The target is a JAB domain-containing protein from Janthinobacterium.

Target sequence: MWQMPSQKIYVLFQASVLETFDVYRQNSRTATEAGGVLLGHVRGEHLEVIQATPPLAGDVRHRMQYERNDPAHQTIADLMWRQSDGETRYLGEWHTHPEDRPSPSRVDMNGWTHRALARQDGRATLAVIVGRVGLYVSLVDGAGETALFLECQSS

Starting minibinder sequence: LRIIVVVASNKPPSEELKEAFKKEGEEFIERKMKEKGITEEELKDKLFEWVDKFLEERGYDDDN

Computed backbone of the complex, before any changes:
């Protein structure tokens, strides 16, 4: 059990997830926003993100708008959960912004808070915005957001 | 090969702490990746142990 405001939470992103982020990063003038769900493992007080679903045909994608509407995102999450005997589970969501160092819009925050309040398990939702240069990473629950501040990576 | 580790806290860290975590964490990962026979799972376990120690030594939950 972990409590957002007073707990240390570490999040590890595996290479496959970072590769998906790279594929959809908005590096061109015509690139549309992309997004999906994040799947992985809860390891004690830490999260390991092992999969990001790509944008799917039912999603809404524009240069400055992404809405995850395709039901297959949930179908994929359910399948991974079943195939892993519950070890691989929904951790949160991601989408891109057409800016170098992203920050959440009011729409982003409202959506994240709404979905976090709807969770039956009481867990915070991992929320990631992929910018052209960096990531914005946060944990969101019904009480608010905790942005993740310390970062290191393999070279 | 590519991993990113981030830490959430209810206290914003100093710029000095951010720099130290980035520099020392990247050095740690580089050293561990050079060890013969280390598996990806062993690297991840050692990295989490390192992060716990890094934060504990600096009293992150209390001060920073």
């Amino acid at each position: 059990m972990w409590q957002m405001p007073s707990q240390k939470i570490y999040v590890l992103f595996q290479a496959s997830v970072l590769e998906t982020f790279d594929v959809y990063r908005q590096n061109s003038r015509t690139a549309t926003e992309a997004g999906g769900v994040l799947l992985g493992h809860v390891r004690g007080e830490h999260l390991e993100v092992i999969q990001a679903t790509p944008p799917l045909a039912g999603d809404v994608r524009h240069r400055m708008q992404y809405e995850r509407n395709d039901p297959a995102h949930q179908t994929i999450a359910d399948l991974m959960w079943r195939q892993s005997d519950g070890e691989t589970r929904y951790l949160g969501e991601w989408h891109t912004h057409p800016e170098d160092r992203p920050s959440p819009s009011r729409v982003d925050m409202n959506g994240w808070t709404h979905r976090a309040l709807a969770r039956q398990d009481g867990r915070a939702t991992l929320a990631v915005i992929v910018g052209r240069v960096g990531l914005y990473v946060s944990l969101v629950d019904g009480a608010g957001e905790t942005a993740l501040f310390l970062e290191c990576q393999s070279s | 090969l590519r991993i990113i580790v981030v830490v959430a806290s209810n206290k914003p860290p100093s710029e000095e702490l951010k720099e130290a975590f980035k520099k020392e964490g990247e050095e740690f990962i580089e050293r561990k990746m050079k060890e013969k026979g280390i598996t990806e799972e062993e690297l991840k376990d050692k990295l989490f142990e390192w992060v716990d120690k890094f934060l504990e030594e600096r009293g992150y939950d209390d001060d920073n």

All structures and effects on binding described here are computational predictions, and none has been measured.

The first design introduces I4Y into the binder's strand, where I4 pairs through its backbone with target F13 and rests against target F13, L18 and Q153. The substitution is predicted to strengthen binding and is carried forward. Y4 keeps these contacts, reaches target L135 and E151, and forms a hydrogen bond with E151. Tyrosine probably suits the site because its ring covers more hydrophobic surface while its hydroxyl can engage a polar neighbor.

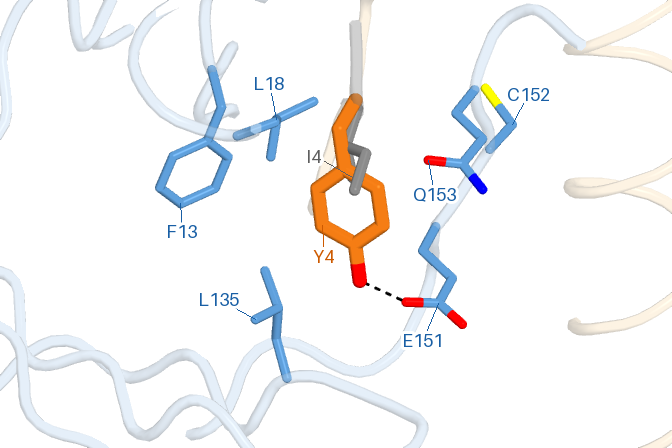
I4Y is shown with the old side chain in gray, the new one in orange, and target residues, including F13, L18, L135 and E151, in blue. These views use one predicted model apiece and draw its polar contacts as dashes; some don't hold up in repeat predictions, and the text doesn't count them.

L47G removes a side chain from the binder's second helix that only grazes target L12. The predicted effect is strongly negative, and the binder can no longer be placed reliably on the target. So marginal a contact does not explain the loss. The leucine may instead support the binder's own fold, and glycine also tends to destabilize helices.

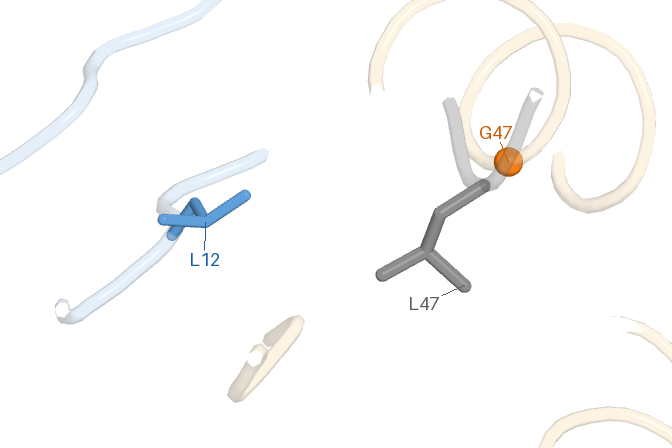
L47G is shown near target L12.

F48S alters the adjacent binder position, where the phenylalanine lies against target Y10, L12 and H46. This design underperforms the best design so far in silico. S48 makes only a faint contact with target Y10, and binder D52 also stops packing against that tyrosine. A small polar side chain is probably unable to cover this largely aromatic and aliphatic patch.

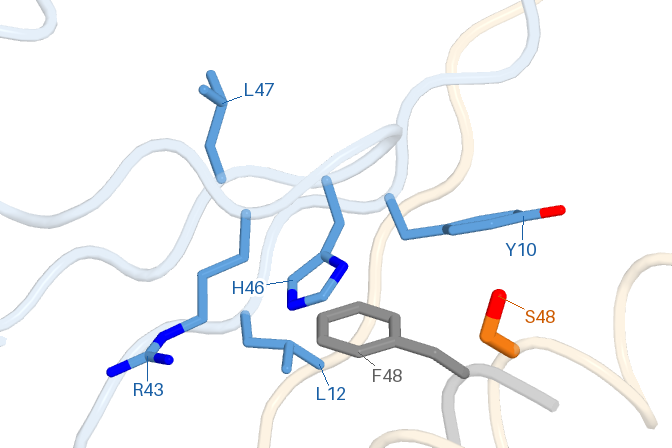
F48S is shown with target Y10, L12, R43 and H46.

L47K puts a long, charged side chain in place of the binder leucine that brushes target L12. It is predicted to weaken binding greatly, and no dependable binding mode emerges. Lysine is well tolerated in helices, so the result suggests that the position needs the nonpolar character of leucine, perhaps because it is partly buried within the binder.

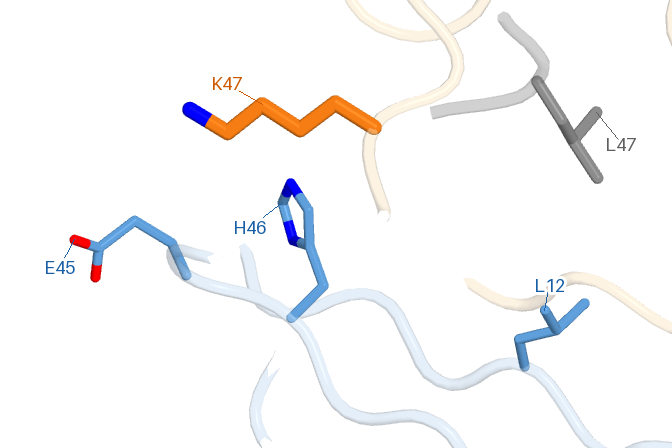
L47K, with the variant laid onto the earlier design's pose, is shown near target L12, E45 and H46.

In the binder's first helix, L17W replaces a leucine that sits against target L150. The design falls far behind the best design so far in silico. Its position on the target is uncertain, so no new contacts can be assigned. One possibility is that the broad, rigid indole of tryptophan does not fit where this helix meets the target.

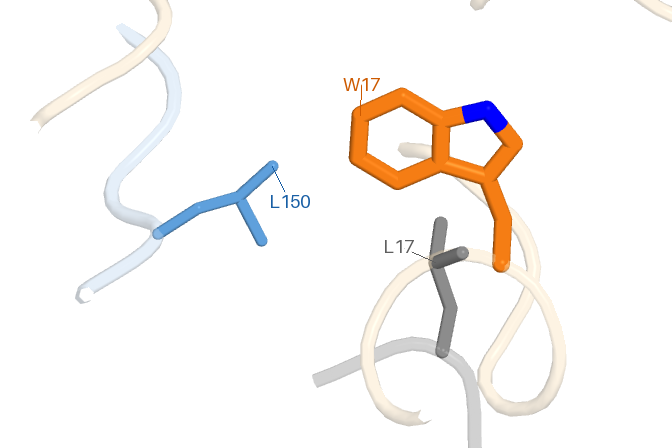
L17W is shown beside target L150.

L47A shortens the binder leucine at the edge of target L12 to a methyl group. The predicted effect is negative, though less severe than with glycine or lysine, and the pose is again unreliable. Alanine is nonpolar and favors helices, which may soften the loss. Together, the three substitutions suggest that this position needs hydrophobic bulk, even though it has little direct contact with the target.

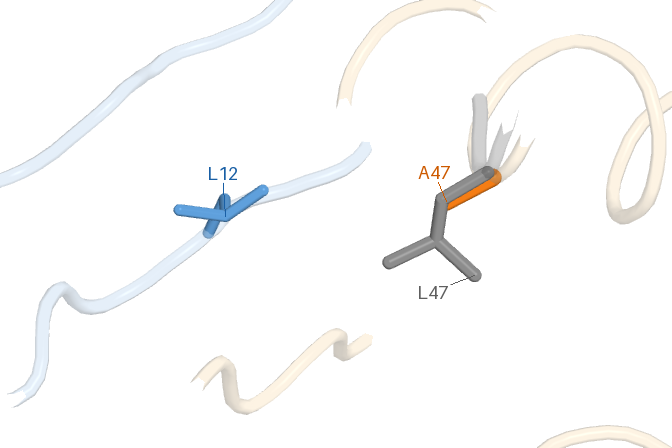
L47A is shown near target L12.

G25I adds a branched side chain to the binder's first helix, at a glycine that lies just within reach of target C152. Binding is predicted to weaken. I25 does pack against C152, but binder I29 loses its contact with target Q153. The helix may need to approach closely here, so that added bulk gains a local contact at the cost of the fit one turn along.

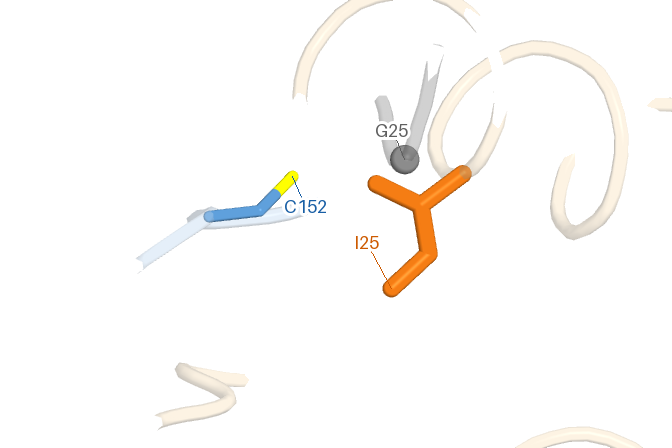
G25I is shown beside target C152.

The next design combines R2H+G25H. Binder R2 shares a backbone hydrogen bond with target A15, contacts A15 and L18, and forms a salt bridge with target D22, while binder G25 only skims target C152. The pair underperforms by a wide margin in silico and yields no trustworthy pose. Histidine is shorter than arginine and mostly uncharged, making it a poor partner for D22, and it could also crowd position 25. The contribution of each substitution cannot be separated.

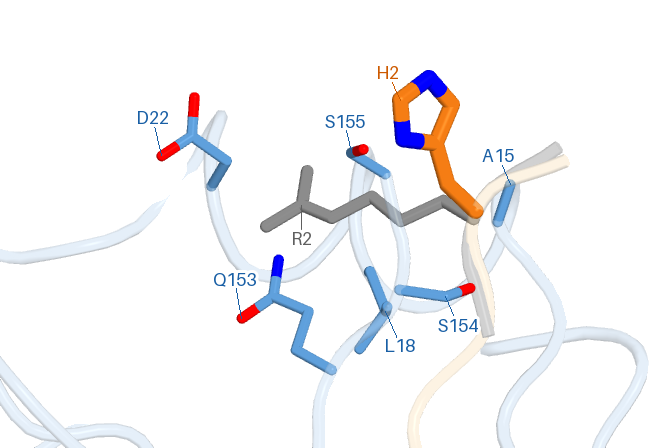
R2H, from the R2H+G25H design, is shown with target A15, L18, D22 and S154.

L17Y places an aromatic ring at the binder leucine that contacts target L150. Predicted binding is essentially unchanged, and the substitution is not kept. Y17 maintains the contact with L150, while binder P12 and K18 gain contacts with target F149 that bring no net benefit. The position evidently accepts a single ring, so the penalty for tryptophan more likely reflects its size or shape than its aromatic character.

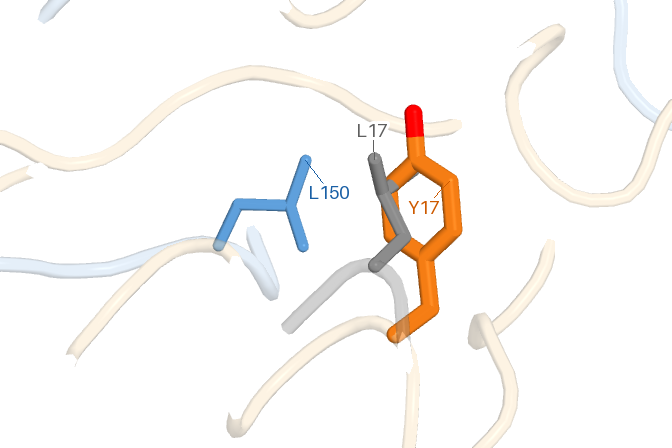
L17Y is shown beside target L150.

F48M exchanges the binder ring that covers target Y10, L12 and H46 for a flexible, nonpolar chain. This substitution is predicted to weaken binding. M48 still reaches Y10 and L12 but no longer contacts H46. Taken with the serine result, this suggests that hydrophobicity alone is insufficient and that the flat, broad surface of phenylalanine is a better match for the patch.

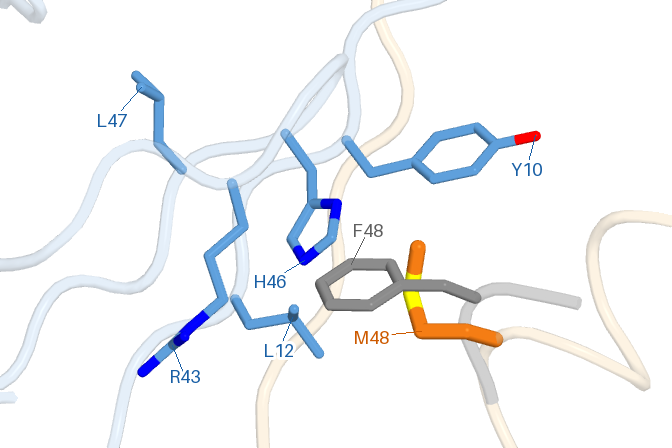
F48M is shown with target Y10, L12, R43 and H46.

A8I+K18R changes both the strand and the first helix of the binder. A8 pairs through its backbone with target I9 and touches target L148, and K18 rests on target L150. The predicted effect is strongly positive, and this design, which also carries I4Y, becomes the best design so far. I8 retains the backbone pairing and now contacts target V137, S138, L139 and T146 in place of L148. R18 stays on L150 and adds a hydrogen bond to the backbone of target F149. Elsewhere, binder V6 gains a contact with target F13, and binder E41 and K44 engage target R43. Isoleucine favors strands and plausibly fills space that alanine leaves empty, while arginine offers more hydrogen-bond donors than lysine. Neither substitution is tested alone, so the gain belongs to the pair.

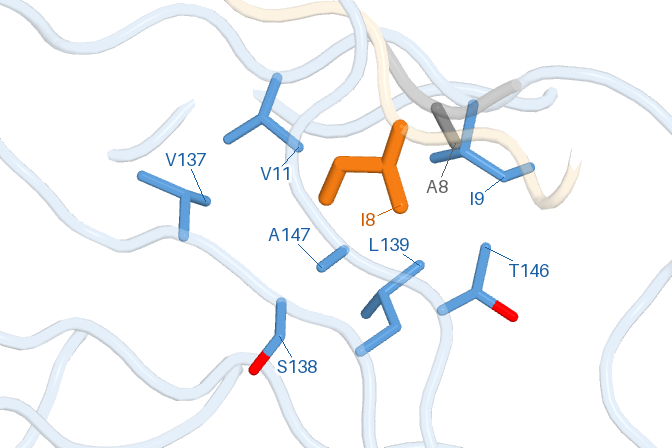
A8I, from the A8I+K18R design, is shown with target I9, V137, S138, L139 and T146.

V5L lengthens a binder strand residue that contacts target L12 and pairs through its backbone with target C152. The design outperforms the best design so far in silico and replaces it. L5 keeps the backbone pairing, but its side chain now lies against C152 instead of L12. Binder E26 gains contacts with target C152 and Q153, including a hydrogen bond to the Q153 backbone. Binder L1 loses its hydrogen bond to target S154, and binder V6 its packing against target V11. The longer side chain may help seat the strand and first helix together against the target's C-terminal segment.

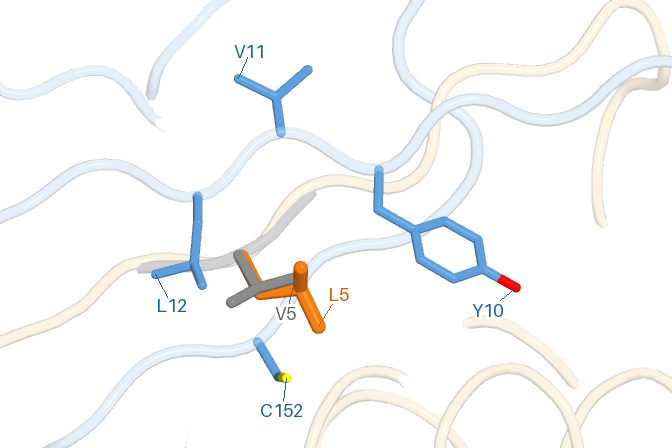
V5L is shown with target Y10, V11, L12 and C152.

K22R conserves the charge of a first-helix binder residue that lightly touches target E151, C152 and Q153. The predicted effect is neutral, and the lysine is retained. R22 remains at the fringe of E151 and C152. Binder E26 and E30 gain hydrogen bonds to target S155, and binder I8 touches target V137. Against this, binder R2 loses its backbone bond to target A15, and binder I3 and E26 lose packing against target L12 and C152, respectively. These shifts appear to offset one another.

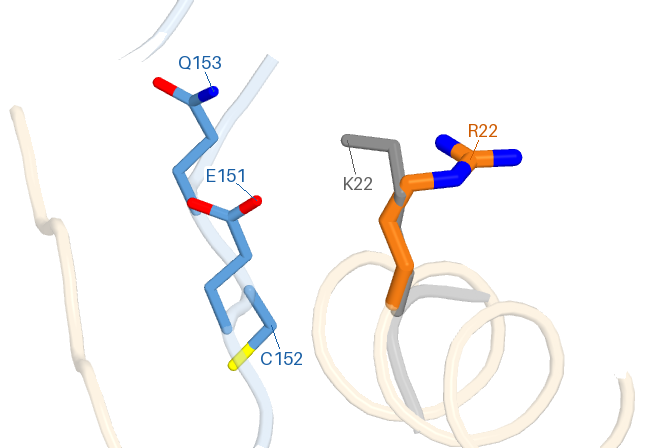
K22R is shown with target E151, C152 and Q153.

P13I changes the loop between the binder's strand and first helix, where the proline contacts target F149. In silico, it performs about as well as the best design so far and is not adopted. I13 spreads across target L148, F149 and L150, and binder I8 gains contacts with target V11 and V137. However, binder V7 loses its packing and backbone pairing with F149, and binder V6 shifts from L148 to F149. The additional loop contacts seem to be balanced by poorer strand pairing.

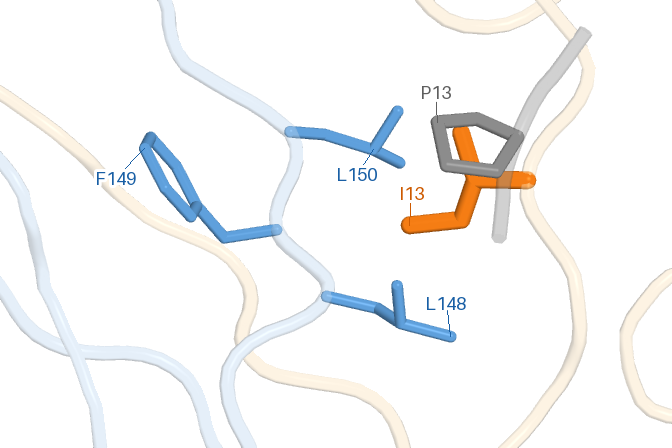
P13I is shown with target L148, F149 and L150.

P13L tries leucine at the same binder proline beside target F149. No appreciable change in binding is predicted, and the proline stays. L13 contacts target L148, F149 and L150, with the same gains and losses along the binder strand as isoleucine. Where the side chain branches therefore seems to matter little.

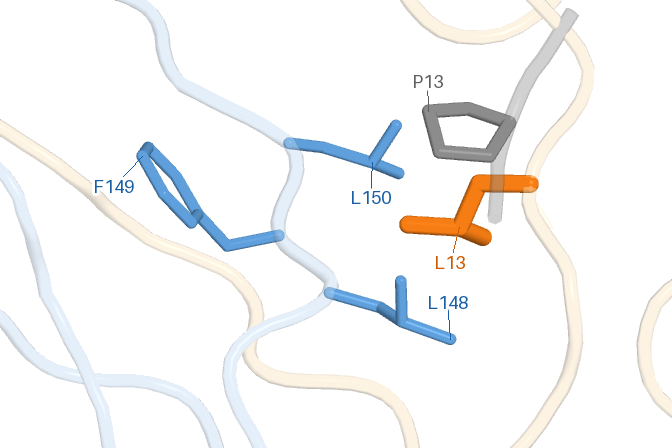
P13L is shown with target L148, F149 and L150.

P13A replaces the binder's proline ring next to target F149 with a methyl group. This design is level with the best design so far in silico and is not carried forward. A13 still touches F149. Binder E26 trades its interactions with target C152 and Q153 for contact with target S155, to which binder E30 forms a hydrogen bond. Since both small and large nonpolar residues match proline, position 13 probably contributes little that depends on side-chain size.

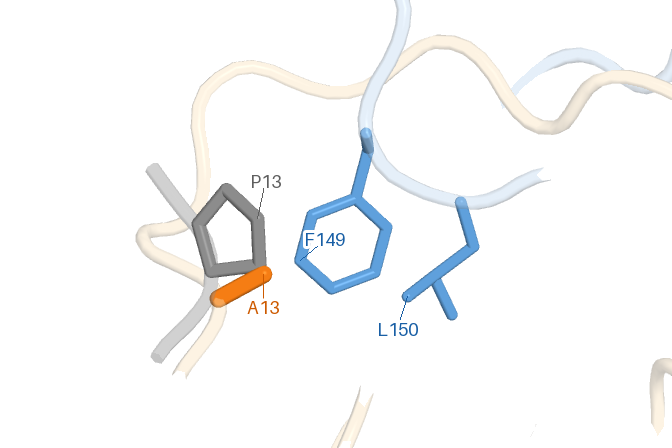
P13A is shown with target F149 and L150.

R2V+F48G alters two separate parts of the interface. Binder R2 contacts target A15 and L18 and forms the salt bridge with target D22, while binder F48 at this stage covers target Y10, L12, R43 and H46. The combination is predicted to weaken binding sharply and is discarded. V2 makes only a backbone hydrogen bond to target S154, and G48 scarcely reaches Y10. Binder I3 loses its contact with L12 and a hydrogen bond to S154, and binder L5 replaces V7 against Y10. Removing the ring is consistent with the earlier penalties at position 48, and losing the salt bridge may add to the damage, but this design cannot apportion the effect.

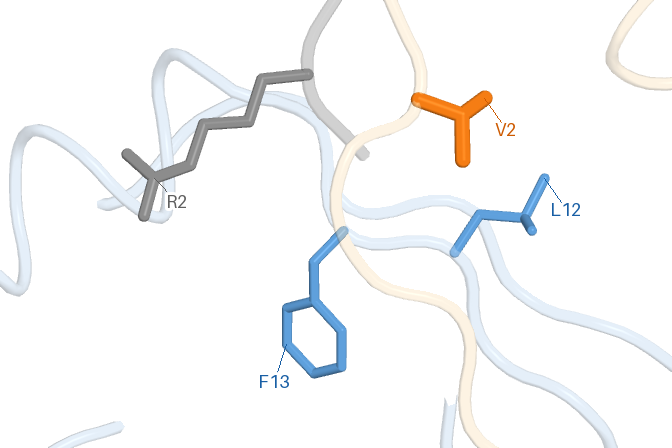
R2V, from the R2V+F48G design, is shown near target L12 and F13, with the old binder laid onto the new pose.

The best design overall carries I4Y+V5L+A8I+K18R. It far outperforms the starting design in silico, and its interface is predicted with confidence.

Final sequence: LRIYLVVISNKPPSEELREAFKKEGEEFIERKMKEKGITEEELKDKLFEWVDKFLEERGYDDDN

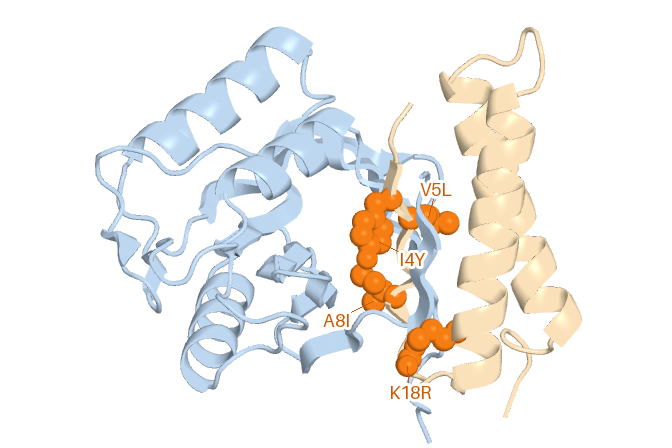
The final complex is shown with the target in pale blue, the binder in pale orange, and the side chains that differ from the start as orange spheres.

For this target, the predictions favor a binder strand, spanning positions 3 to 9, that pairs with target I9 to F13 on one side and A147 to S154 on the other. Every retained change involves a larger side chain on this strand. Position 4 favors tyrosine, which covers target F13, L18 and L135 and hydrogen-bonds to E151, and position 5 favors leucine against target C152. Isoleucine at position 8, facing target S138, L139 and T146, is favored together with arginine at 18, although the arginine's contacts do not persist in the final model.

Around the strand, the predictions favor phenylalanine at binder position 48 over target Y10, L12 and H46, leucine at 47, glycine at 25, and leucine or tyrosine at 17 against target L150. Arginine at position 2, opposite target D22, appears worth keeping, though it is only ever replaced alongside another residue. Position 13 accepts nonpolar residues of several sizes, and position 22 accepts either lysine or arginine. The changes to avoid are a small or charged residue at 47, loss of the ring at 48, bulk at 25 and tryptophan at 17.